# Nanobody mutations against an Arthrobacter DUF559 domain-containing protein

The target is a DUF559 domain-containing protein from Arthrobacter, possibly just one domain of it: MRLILARTKLGEPVLNHVIRNSWGQPAVWPDAAYPEHRLALQYDGGHHSDPVQAARDRKRQEVTERLGWTELRIFKDDLDGDKPFVVEKVRATLQGLLRRQASGTWGSAP

The starting binder is a nanobody, numbered sequentially rather than by an antibody scheme: EVQLVESGGGVVQPGGSLRLSCVASRITVSRVIMAWYRQTPGNQRDWLATINPDGDTTYADSVKGRFTVSRDNAKNTVYLQMNSLRPEDTALYYCRDVLNNYWGQGTLVTVSS

Predicted starting complex, target first:
């Protein structure tokens, strides 16, 4: 994932960023991030219906978004192939975030 | 549970046109990133086109200029207009909710004389 994105105009994501709460404590550990856009990338290793993991993923997303970040989940389907779709997925997400910032609709959910 | 149902596939001659439909339930297509893919036997699914909530569209080079993605928000439906079809466009075509990773069942397009 990092190497694919690093070869693009999107720039290299940060791999060691920690999202902190209002008390400065670590709250979320993204697999990769674009901190300048408050975009957190989380790899999802598979499709499963495990209720415990689904609850953990939902909680992580809620915390991430409450702290003013966007969580983008990356699936194996995004990474497969010679021209992986993950590049377009990240580009489209960033474009949407930049447009919301330009329109003054900060903090609105899509 | 989210459902995506593709339709509009069939048999068409080279140079012909088809319009595929993807009807969504339990999501709003104008609020998510929707995409079209295709797959031939033994191969991975190939991305073709994307439409985002703002209405912006992006295409893979192999279909740019021939395929157009669009949507009808009142019908909660995404379309793929395919023109100038070629035998290599023969595939199973899927729509996808990109951010939540929901897929339809696919609709078959066969381009042959």
């Amino acid at each position: 994932m990092r190497l694919i994105l690093a070869r693009t105009k999107l720039g290299e994501p940060v791999l060691n960023h920690v999202i902190r709460n209002s008390w400065g404590q670590p709250a979320v550990w993204p697999d990769a991030a674009y901190p300048e856009h408050r975009l957190a990338l989380q790899y999802d290793g598979g499709h499963h219906s495990d209720p415990v993991q689904a609850a953990r993923d939902r909680k992580r997303q809620e915390v991430t978004e409450r702290l003013g970040w966007t969580e983008l989940r990356i699936f194996k389907d995004d990474l497969d192939g010679d021209k992986p779709f993950v590049v377009e997925k990240v580009r489209a997400t960033l474009q949407g975030l930049l447009r919301r910032q330009a329109s003054g609709t900060w903090g609105s959910a899509p | 549970e989210v459902q995506l149902v593709e339709s509009g596939g069939g048999v068409v001659q080279p140079g012909g046109s088809l319009r595929l439909s993807c009807v969504a339930s339990r999501i709003t297509v104008s609020r998510v990133i929707m995409a079209w893919y295709r797959q031939t036997p033994g191969n991975q699914r190939d991305w073709l086109a994307t439409i985002n909530p703002d209405g912006d569209t992006t295409y893979a080079d192999s279909v740019k200029g021939r395929f157009t993605v669009s949507r009808d928000n009142a019908k909660n439906t995404v379309y793929l207009q395919m023109n100038s079809l070629r035998p290599e466009d023969t595939a199973l075509y899927y729509c996808r909710d990109v951010l939540n990773n929901y897929w339809g069942q696919g609709t078959l397009v066969t381009v042959s004389s």

Every structure and binding outcome here comes from computation, not from measurement.

## 1. Threonine 58 to glutamine

The first design takes the starting nanobody as its template and mutates threonine 58, in CDR2, to glutamine. Predicted binding is unchanged.

Thr58 hydrogen bonds to the target's Glu88 and Arg91 and also rests against Glu88. The longer glutamine lies against both of these helix residues but forms neither hydrogen bond. Either the added contact offsets the loss or those bonds contribute little. The template keeps Thr58.

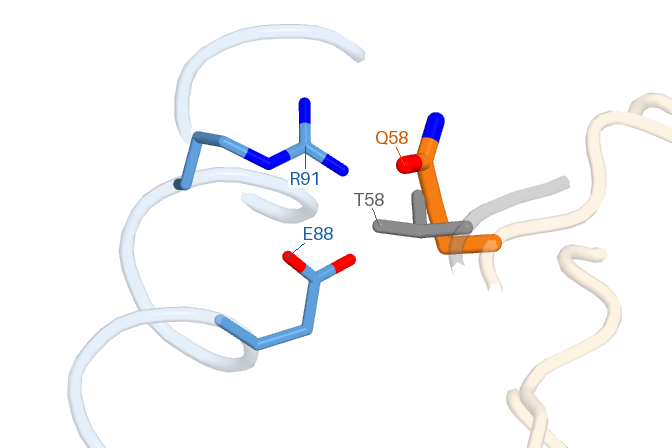
Threonine 58 to glutamine beside Glu88 and Arg91, with the old side chain in gray, the new one in orange and target residues in blue. Throughout, dashed lines are the polar contacts of just the one model drawn; the description keeps to bonds found in a majority of the models.

## 2. Leucine 99 to phenylalanine

Mutating leucine 99 of CDR3 to phenylalanine is expected to enhance affinity.

The leucine only grazes the target's Leu72, Phe75, Lys89 and Thr93. Phenylalanine makes a firm contact with Leu72, which lies in a strand. The larger ring probably reaches a hydrophobic surface that leucine leaves poorly covered. This design becomes the template.

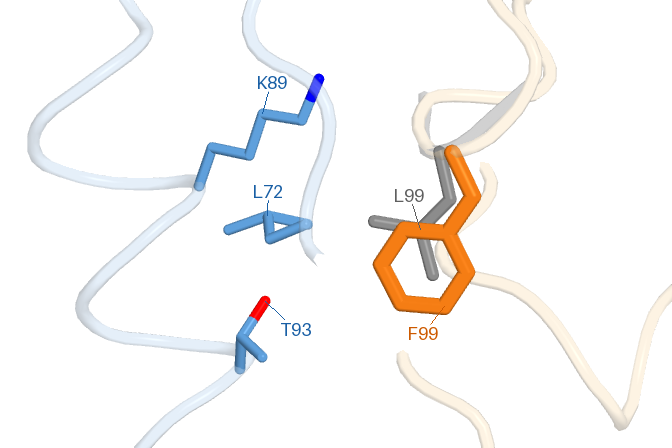
Leucine 99 to phenylalanine, with the target's Leu72, Lys89 and Thr93.

## 3. Arginine 96 to glycine and asparagine 101 to proline

This design carries two CDR3 mutations, arginine 96 to glycine and asparagine 101 to proline. Computed binding goes down sharply, and the complex can no longer be placed reliably.

In the template, Arg96 forms a salt bridge with the target's Asp78, although it also sits near the positive charge of the target's Lys89. Asn101 lies against the target's Phe75 and hydrogen bonds to its Asp77. The replacements can supply neither polar interaction, and glycine and proline may also reshape the loop. The loss cannot be assigned to either mutation, and both are dropped.

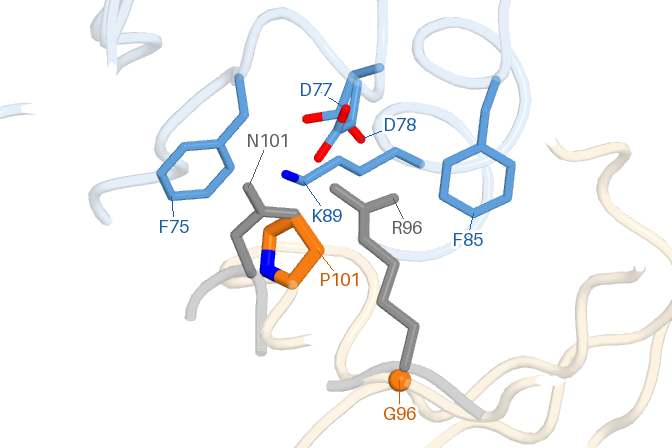
Arginine 96 to glycine and asparagine 101 to proline, laid onto the template's pose near the target's Phe75, Asp77, Asp78 and Lys89.

## 4. Isoleucine 33 to threonine

With isoleucine 33 of CDR1 mutated to threonine, predicted binding is greatly reduced.

Ile33 brushes Lys89, Ala92 and Thr93 on the target's helix, whereas threonine keeps no consistent contact with the target. The binder's Phe99 gains a contact with Lys89, but that does not make up the difference. Such light contacts hardly explain so large a drop. One possibility is that the isoleucine's nonpolar bulk fills space between the binder's loops and the helix. Ile33 stays.

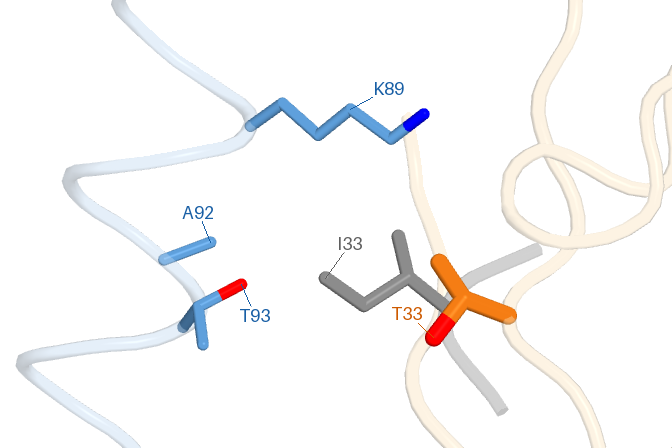
Isoleucine 33 to threonine, with the target's Lys89, Ala92 and Thr93.

## 5. Isoleucine 33 to arginine

Mutating isoleucine 33 to arginine is expected to reduce affinity severely, and the prediction gives no dependable binding orientation.

There are thus no new contacts to compare with the light ones made by isoleucine. In the template's arrangement, a long, positively charged side chain would have to fit near the target's Ala92 and its similarly charged Lys89. Crowding and repulsion are both plausible causes. The template is left as it is.

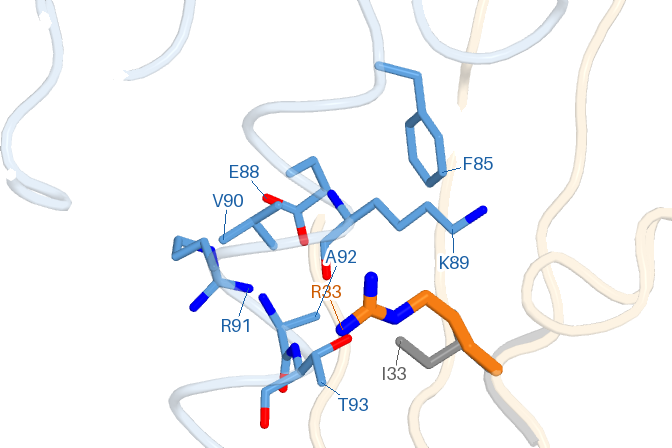
Isoleucine 33 to arginine, superimposed on the template's pose beside target residues including Phe85, Lys89, Ala92 and Thr93.

## 6. Arginine 96 to phenylalanine

Here arginine 96 alone is mutated, to phenylalanine. Computed binding falls steeply, and where the nanobody sits becomes uncertain.

Phenylalanine would remove the like-charge pairing with the target's Lys89, but it also gives up the salt bridge to Asp78 and puts a rigid, nonpolar ring near that carboxylate. This single mutation suggests that arginine's charge, its shape or both are worth much more than any repulsion it causes. Arg96 is retained.

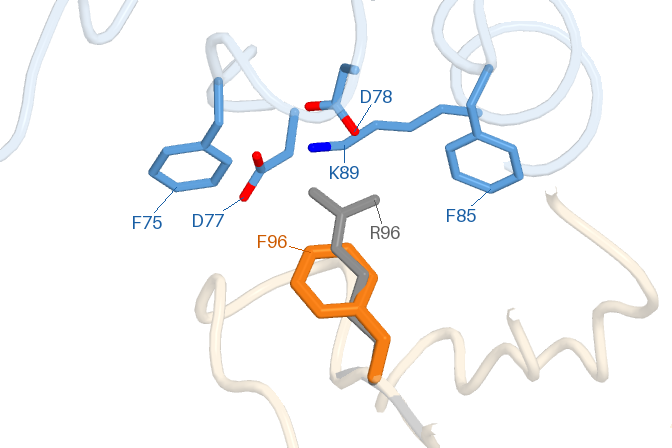
Arginine 96 to phenylalanine, laid onto the template's pose among target residues including Asp77, Asp78, Phe85 and Lys89.

## 7. Valine 98 to isoleucine

Predicted binding is reduced when valine 98, in CDR3, is mutated to isoleucine.

Both residues sit against the target's Phe85 and Lys89, and both hydrogen bond to Lys89 through their backbone. The contacts therefore do not explain the difference. Isoleucine is one carbon larger, so the site may simply be short of room. The mutation is not carried forward.

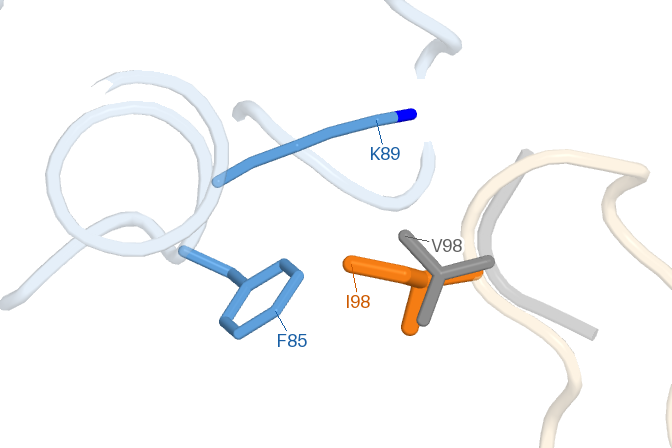
Valine 98 to isoleucine, with the target's Phe85 and Lys89.

## 8. Valine 98 to threonine

The next design mutates valine 98 to threonine, and predicted binding is improved.

Threonine keeps the contact with the target's Phe85 and the backbone hydrogen bond to Lys89, but no longer presses against that lysine. It has nearly the shape of valine, with a hydroxyl in place of one methyl group. No new hydrogen bond appears, so the reason is uncertain, but a compact, more polar residue may suit the charged surroundings better. Thr98 joins Phe99 in the template.

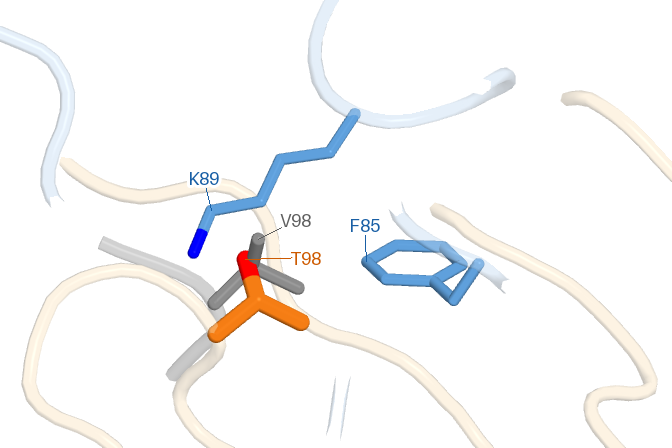
Valine 98 to threonine, with the target's Phe85 and Lys89.

## 9. Threonine 50 to proline and asparagine 52 to threonine

Two CDR2 mutations come together here, threonine 50 to proline and asparagine 52 to threonine. Computed binding goes up.

Pro50 rests on the target's Phe85, as the threonine does before it. Asn52 lightly contacts the target's Ala92 and Gln95, and Thr52 keeps only the slight contact with Ala92. Elsewhere, the binder's framework residue Trp47 gains a hydrogen bond to the backbone of the target's Lys83.

Proline's nonpolar ring is a reasonable partner for phenylalanine, and the new bond hints at a small shift in how the nanobody sits. Neither mutation is tested alone, so the credit belongs to the pair. Both enter the template.

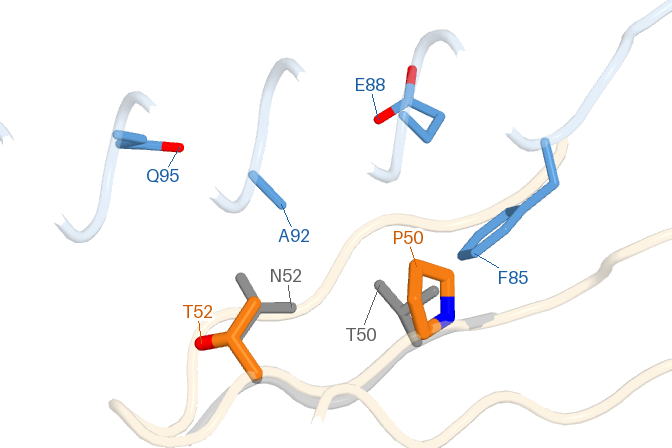
Threonine 50 to proline and asparagine 52 to threonine, with the target's Phe85, Glu88, Ala92 and Gln95.

## 10. Aspartate 56 to histidine

Mutating aspartate 56 of CDR2 to histidine leaves predicted binding about the same.

Asp56 forms a salt bridge with the target's Arg99. Histidine instead hydrogen bonds to that arginine and lies against it, which appears to be an even trade. The binder's Asp54 also pairs with Arg99 in the template, and this may make a negative charge at position 56 dispensable. Asp56 remains in place.

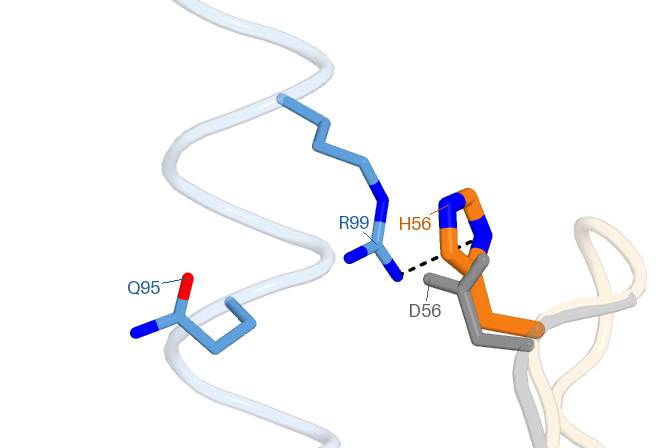
Aspartate 56 to histidine, with the target's Gln95 and Arg99.

## 11. Isoleucine 33 to methionine

Computed binding holds steady when isoleucine 33 is mutated to methionine.

In the current template, Ile33 skims the target's Phe85, Lys89, Ala92 and Thr93. Methionine makes fuller contact with Phe85 and Lys89, without a net benefit. Taken with the threonine and arginine designs, this suggests that the position needs a fairly large nonpolar side chain, with some freedom in its shape. The template keeps isoleucine.

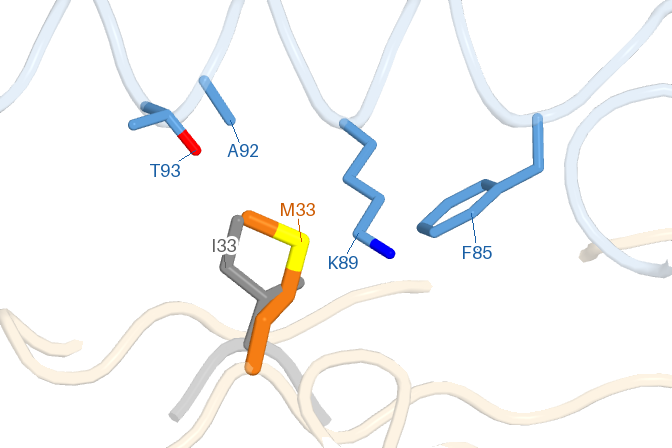
Isoleucine 33 to methionine, with the target's Phe85, Lys89, Ala92 and Thr93.

## 12. Arginine 31 to lysine

Arginine 31, in CDR1, is mutated to lysine. No real change in affinity is expected.

The arginine has no persistent contact with the target, and the lysine only just reaches Pro110, the target's last residue. A swap that preserves charge outside the main interface has little to gain or lose. It is not adopted.

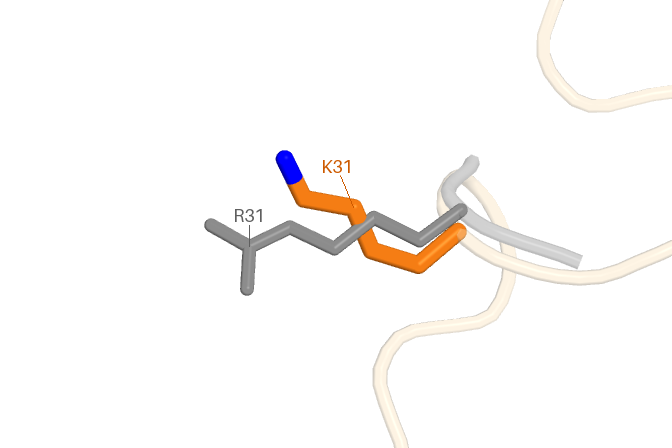
Arginine 31 to lysine, with no target residue close enough to be drawn.

## 13. Threonine 58 to aspartate and arginine 96 to lysine

This design combines threonine 58 to aspartate with arginine 96 to lysine, and predicted binding is strongly reduced.

Asp58 turns the hydrogen bond to the target's Arg91 into a salt bridge, but it stays against the target's Glu88, bringing two negative charges together. Lys96 keeps the salt bridge to Asp78 and no longer shows the close approach to Lys89. Elsewhere, the binder's Ala35 gains contact with the target's Phe85, while Asn101 loses its hydrogen bond to Asp77.

Repulsion at Glu88 could be responsible, or lysine may support the contacts around CDR3 less well than arginine. The design cannot separate these explanations, and neither mutation is kept.

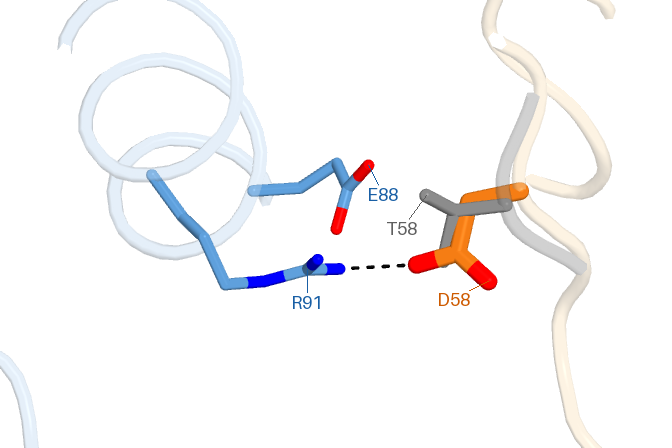
Threonine 58 to aspartate, with the target's Glu88 and Arg91.

## 14. Threonine 98 to methionine

Computed binding goes down by a wide margin with threonine 98 mutated to methionine.

Methionine retains both the contact with the target's Phe85 and the backbone hydrogen bond to Lys89, so the contacts offer no explanation. As with isoleucine, a larger side chain fares worse, which fits the idea of a cramped site. Thr98 stays.

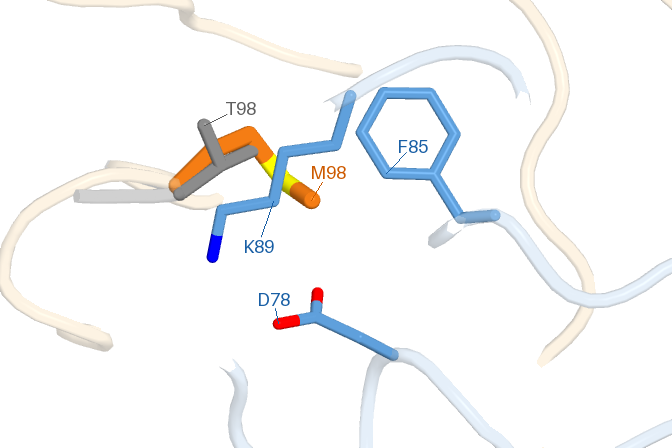
Threonine 98 to methionine, with the target's Asp78, Phe85 and Lys89.

## 15. Threonine 98 to serine

Mutating threonine 98 to serine leaves predicted binding essentially unchanged.

Serine preserves the backbone hydrogen bond to the target's Lys89 and lies against both Phe85 and Lys89. The binder's Ala35 also comes into contact with Phe85. Threonine's methyl group seems unnecessary, and what the two residues share is small size and a hydroxyl. With no gain from serine, the template keeps threonine.

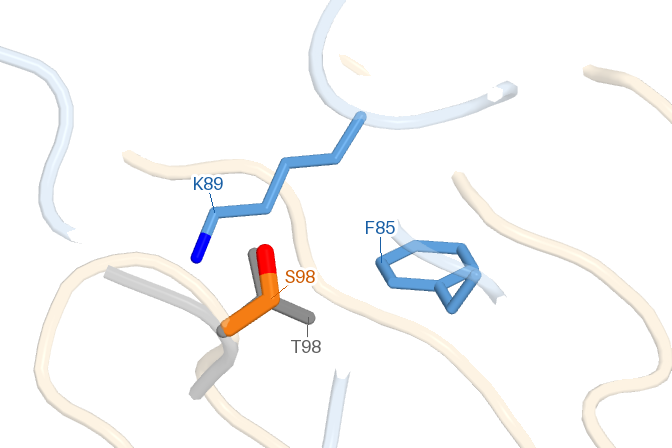
Threonine 98 to serine, with the target's Phe85 and Lys89.

## 16. Aspartate 56 to tryptophan and asparagine 101 to leucine

Aspartate 56 to tryptophan is paired with asparagine 101 to leucine. Together they are expected to reduce affinity substantially.

Trp56 gives up the salt bridge to the target's Arg99 and settles against Arg91 and Ala92, while the binder's Thr58 loses its hydrogen bond to Arg91. Leu101 still contacts the target's Phe75 but cannot hydrogen bond to Asp77 through its side chain.

Both mutations replace a polar interaction with nonpolar bulk at a charged part of the target. Histidine is tolerated at position 56, but it still engages Arg99, so that result does not clear tryptophan. Either mutation could be at fault, and both are discarded.

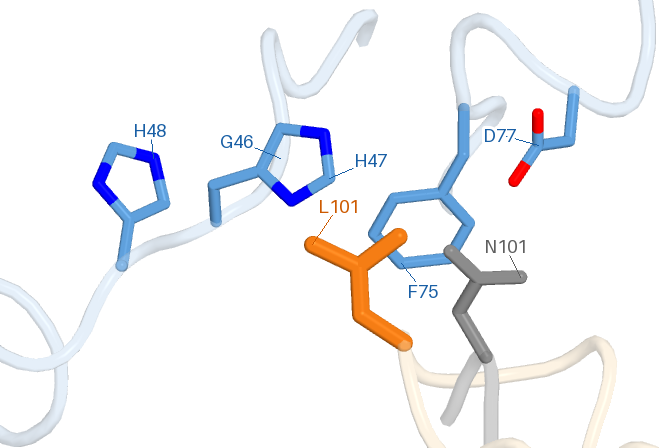
Asparagine 101 to leucine, with target residues including His48, Phe75 and Asp77.

## 17. Threonine 98 to lysine

When threonine 98 is mutated to lysine, predicted binding is drastically reduced and no trustworthy arrangement of the complex emerges.

Threonine fits against the target's Phe85, with its backbone bonded to Lys89. A lysine here would add length where larger residues already do poorly, and positive charge near both the target's Lys89 and the binder's Arg96. Either could disrupt the site. The template is unaltered.

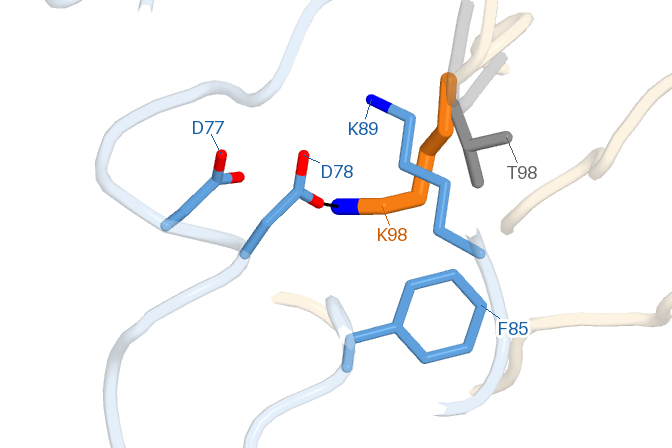
Threonine 98 to lysine, placed on the template's pose near the target's Asp77, Asp78, Phe85 and Lys89.

## 18. Valine 32 to threonine

Mutating valine 32 of CDR1 to threonine makes no appreciable difference to computed binding.

Neither residue holds a contact with the target, and their similar shapes probably leave the loop undisturbed. The same substitution helps at position 98, where it sits in the interface. Val32 is retained.

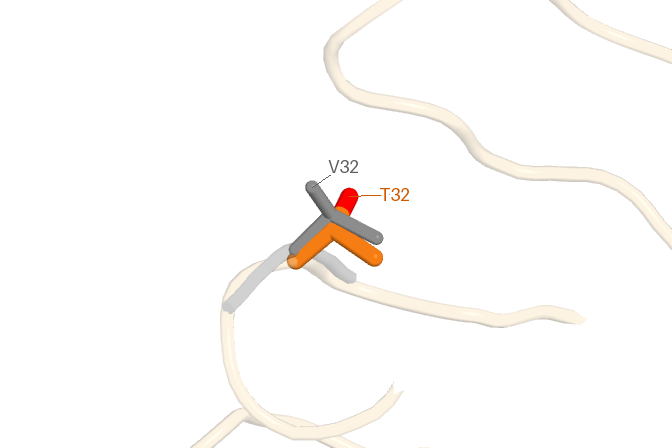
Valine 32 to threonine, with no target residue near enough to be shown.

## The best design and what this target wants

The best design is the template from design 9. It carries threonine 50 to proline, asparagine 52 to threonine, valine 98 to threonine and leucine 99 to phenylalanine. Its predicted binding is far better than that of the starting nanobody, and its interface is modelled with confidence.

Its sequence is: EVQLVESGGGVVQPGGSLRLSCVASRITVSRVIMAWYRQTPGNQRDWLAPITPDGDTTYADSVKGRFTVSRDNAKNTVYLQMNSLRPEDTALYYCRDTFNNYWGQGTLVTVSS

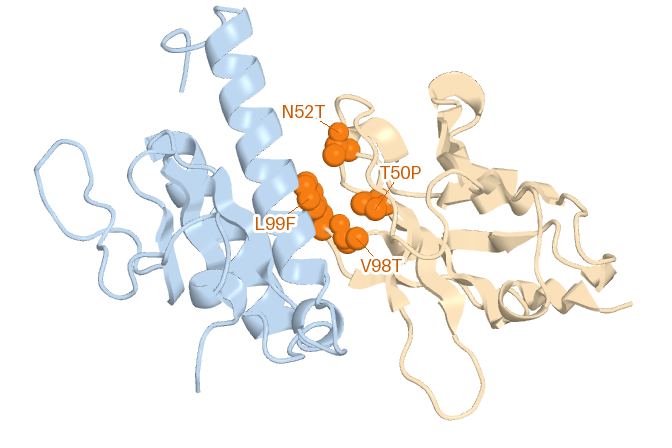
The whole final complex, with the target in pale blue, the binder in pale orange and side chains that differ from the start as orange spheres.

The predictions favor a binder that covers the target's Phe85, here with Trp47, Pro50 and Thr98, and reaches its Leu72 with an aromatic residue, Phe99. Position 98 does best with a small hydroxyl-bearing side chain, threonine or serine, and its backbone bonds to the target's Lys89. Position 33 calls for a sizeable nonpolar residue such as isoleucine or methionine. Pro50 and Thr52 are supported only as a pair.

Around that core, the predictions favor polar partners for the target's charges. Arg96 pairs with the target's Asp78, and every design that replaces it fares much worse, though only one does so in isolation. Asn101 and Trp103 hydrogen bond to the target's Asp77, Asp54 and Asp56 meet its Arg99, and Thr58 bonds to its Arg91. The framework residues Gln44 and Trp47 bond to the target's backbone at Gly81 and Lys83, although they, like Asp54 and Trp103, are never mutated here. There is room for histidine at 56, glutamine at 58 and conservative changes at 31 and 32.

The predictions argue against side chains larger than valine at 98, threonine or arginine at 33, and phenylalanine at 96. More tentatively, since the evidence comes from paired mutations, they discourage an acidic residue beside the target's Glu88 and nonpolar replacements for the polar contacts at 56 and 101.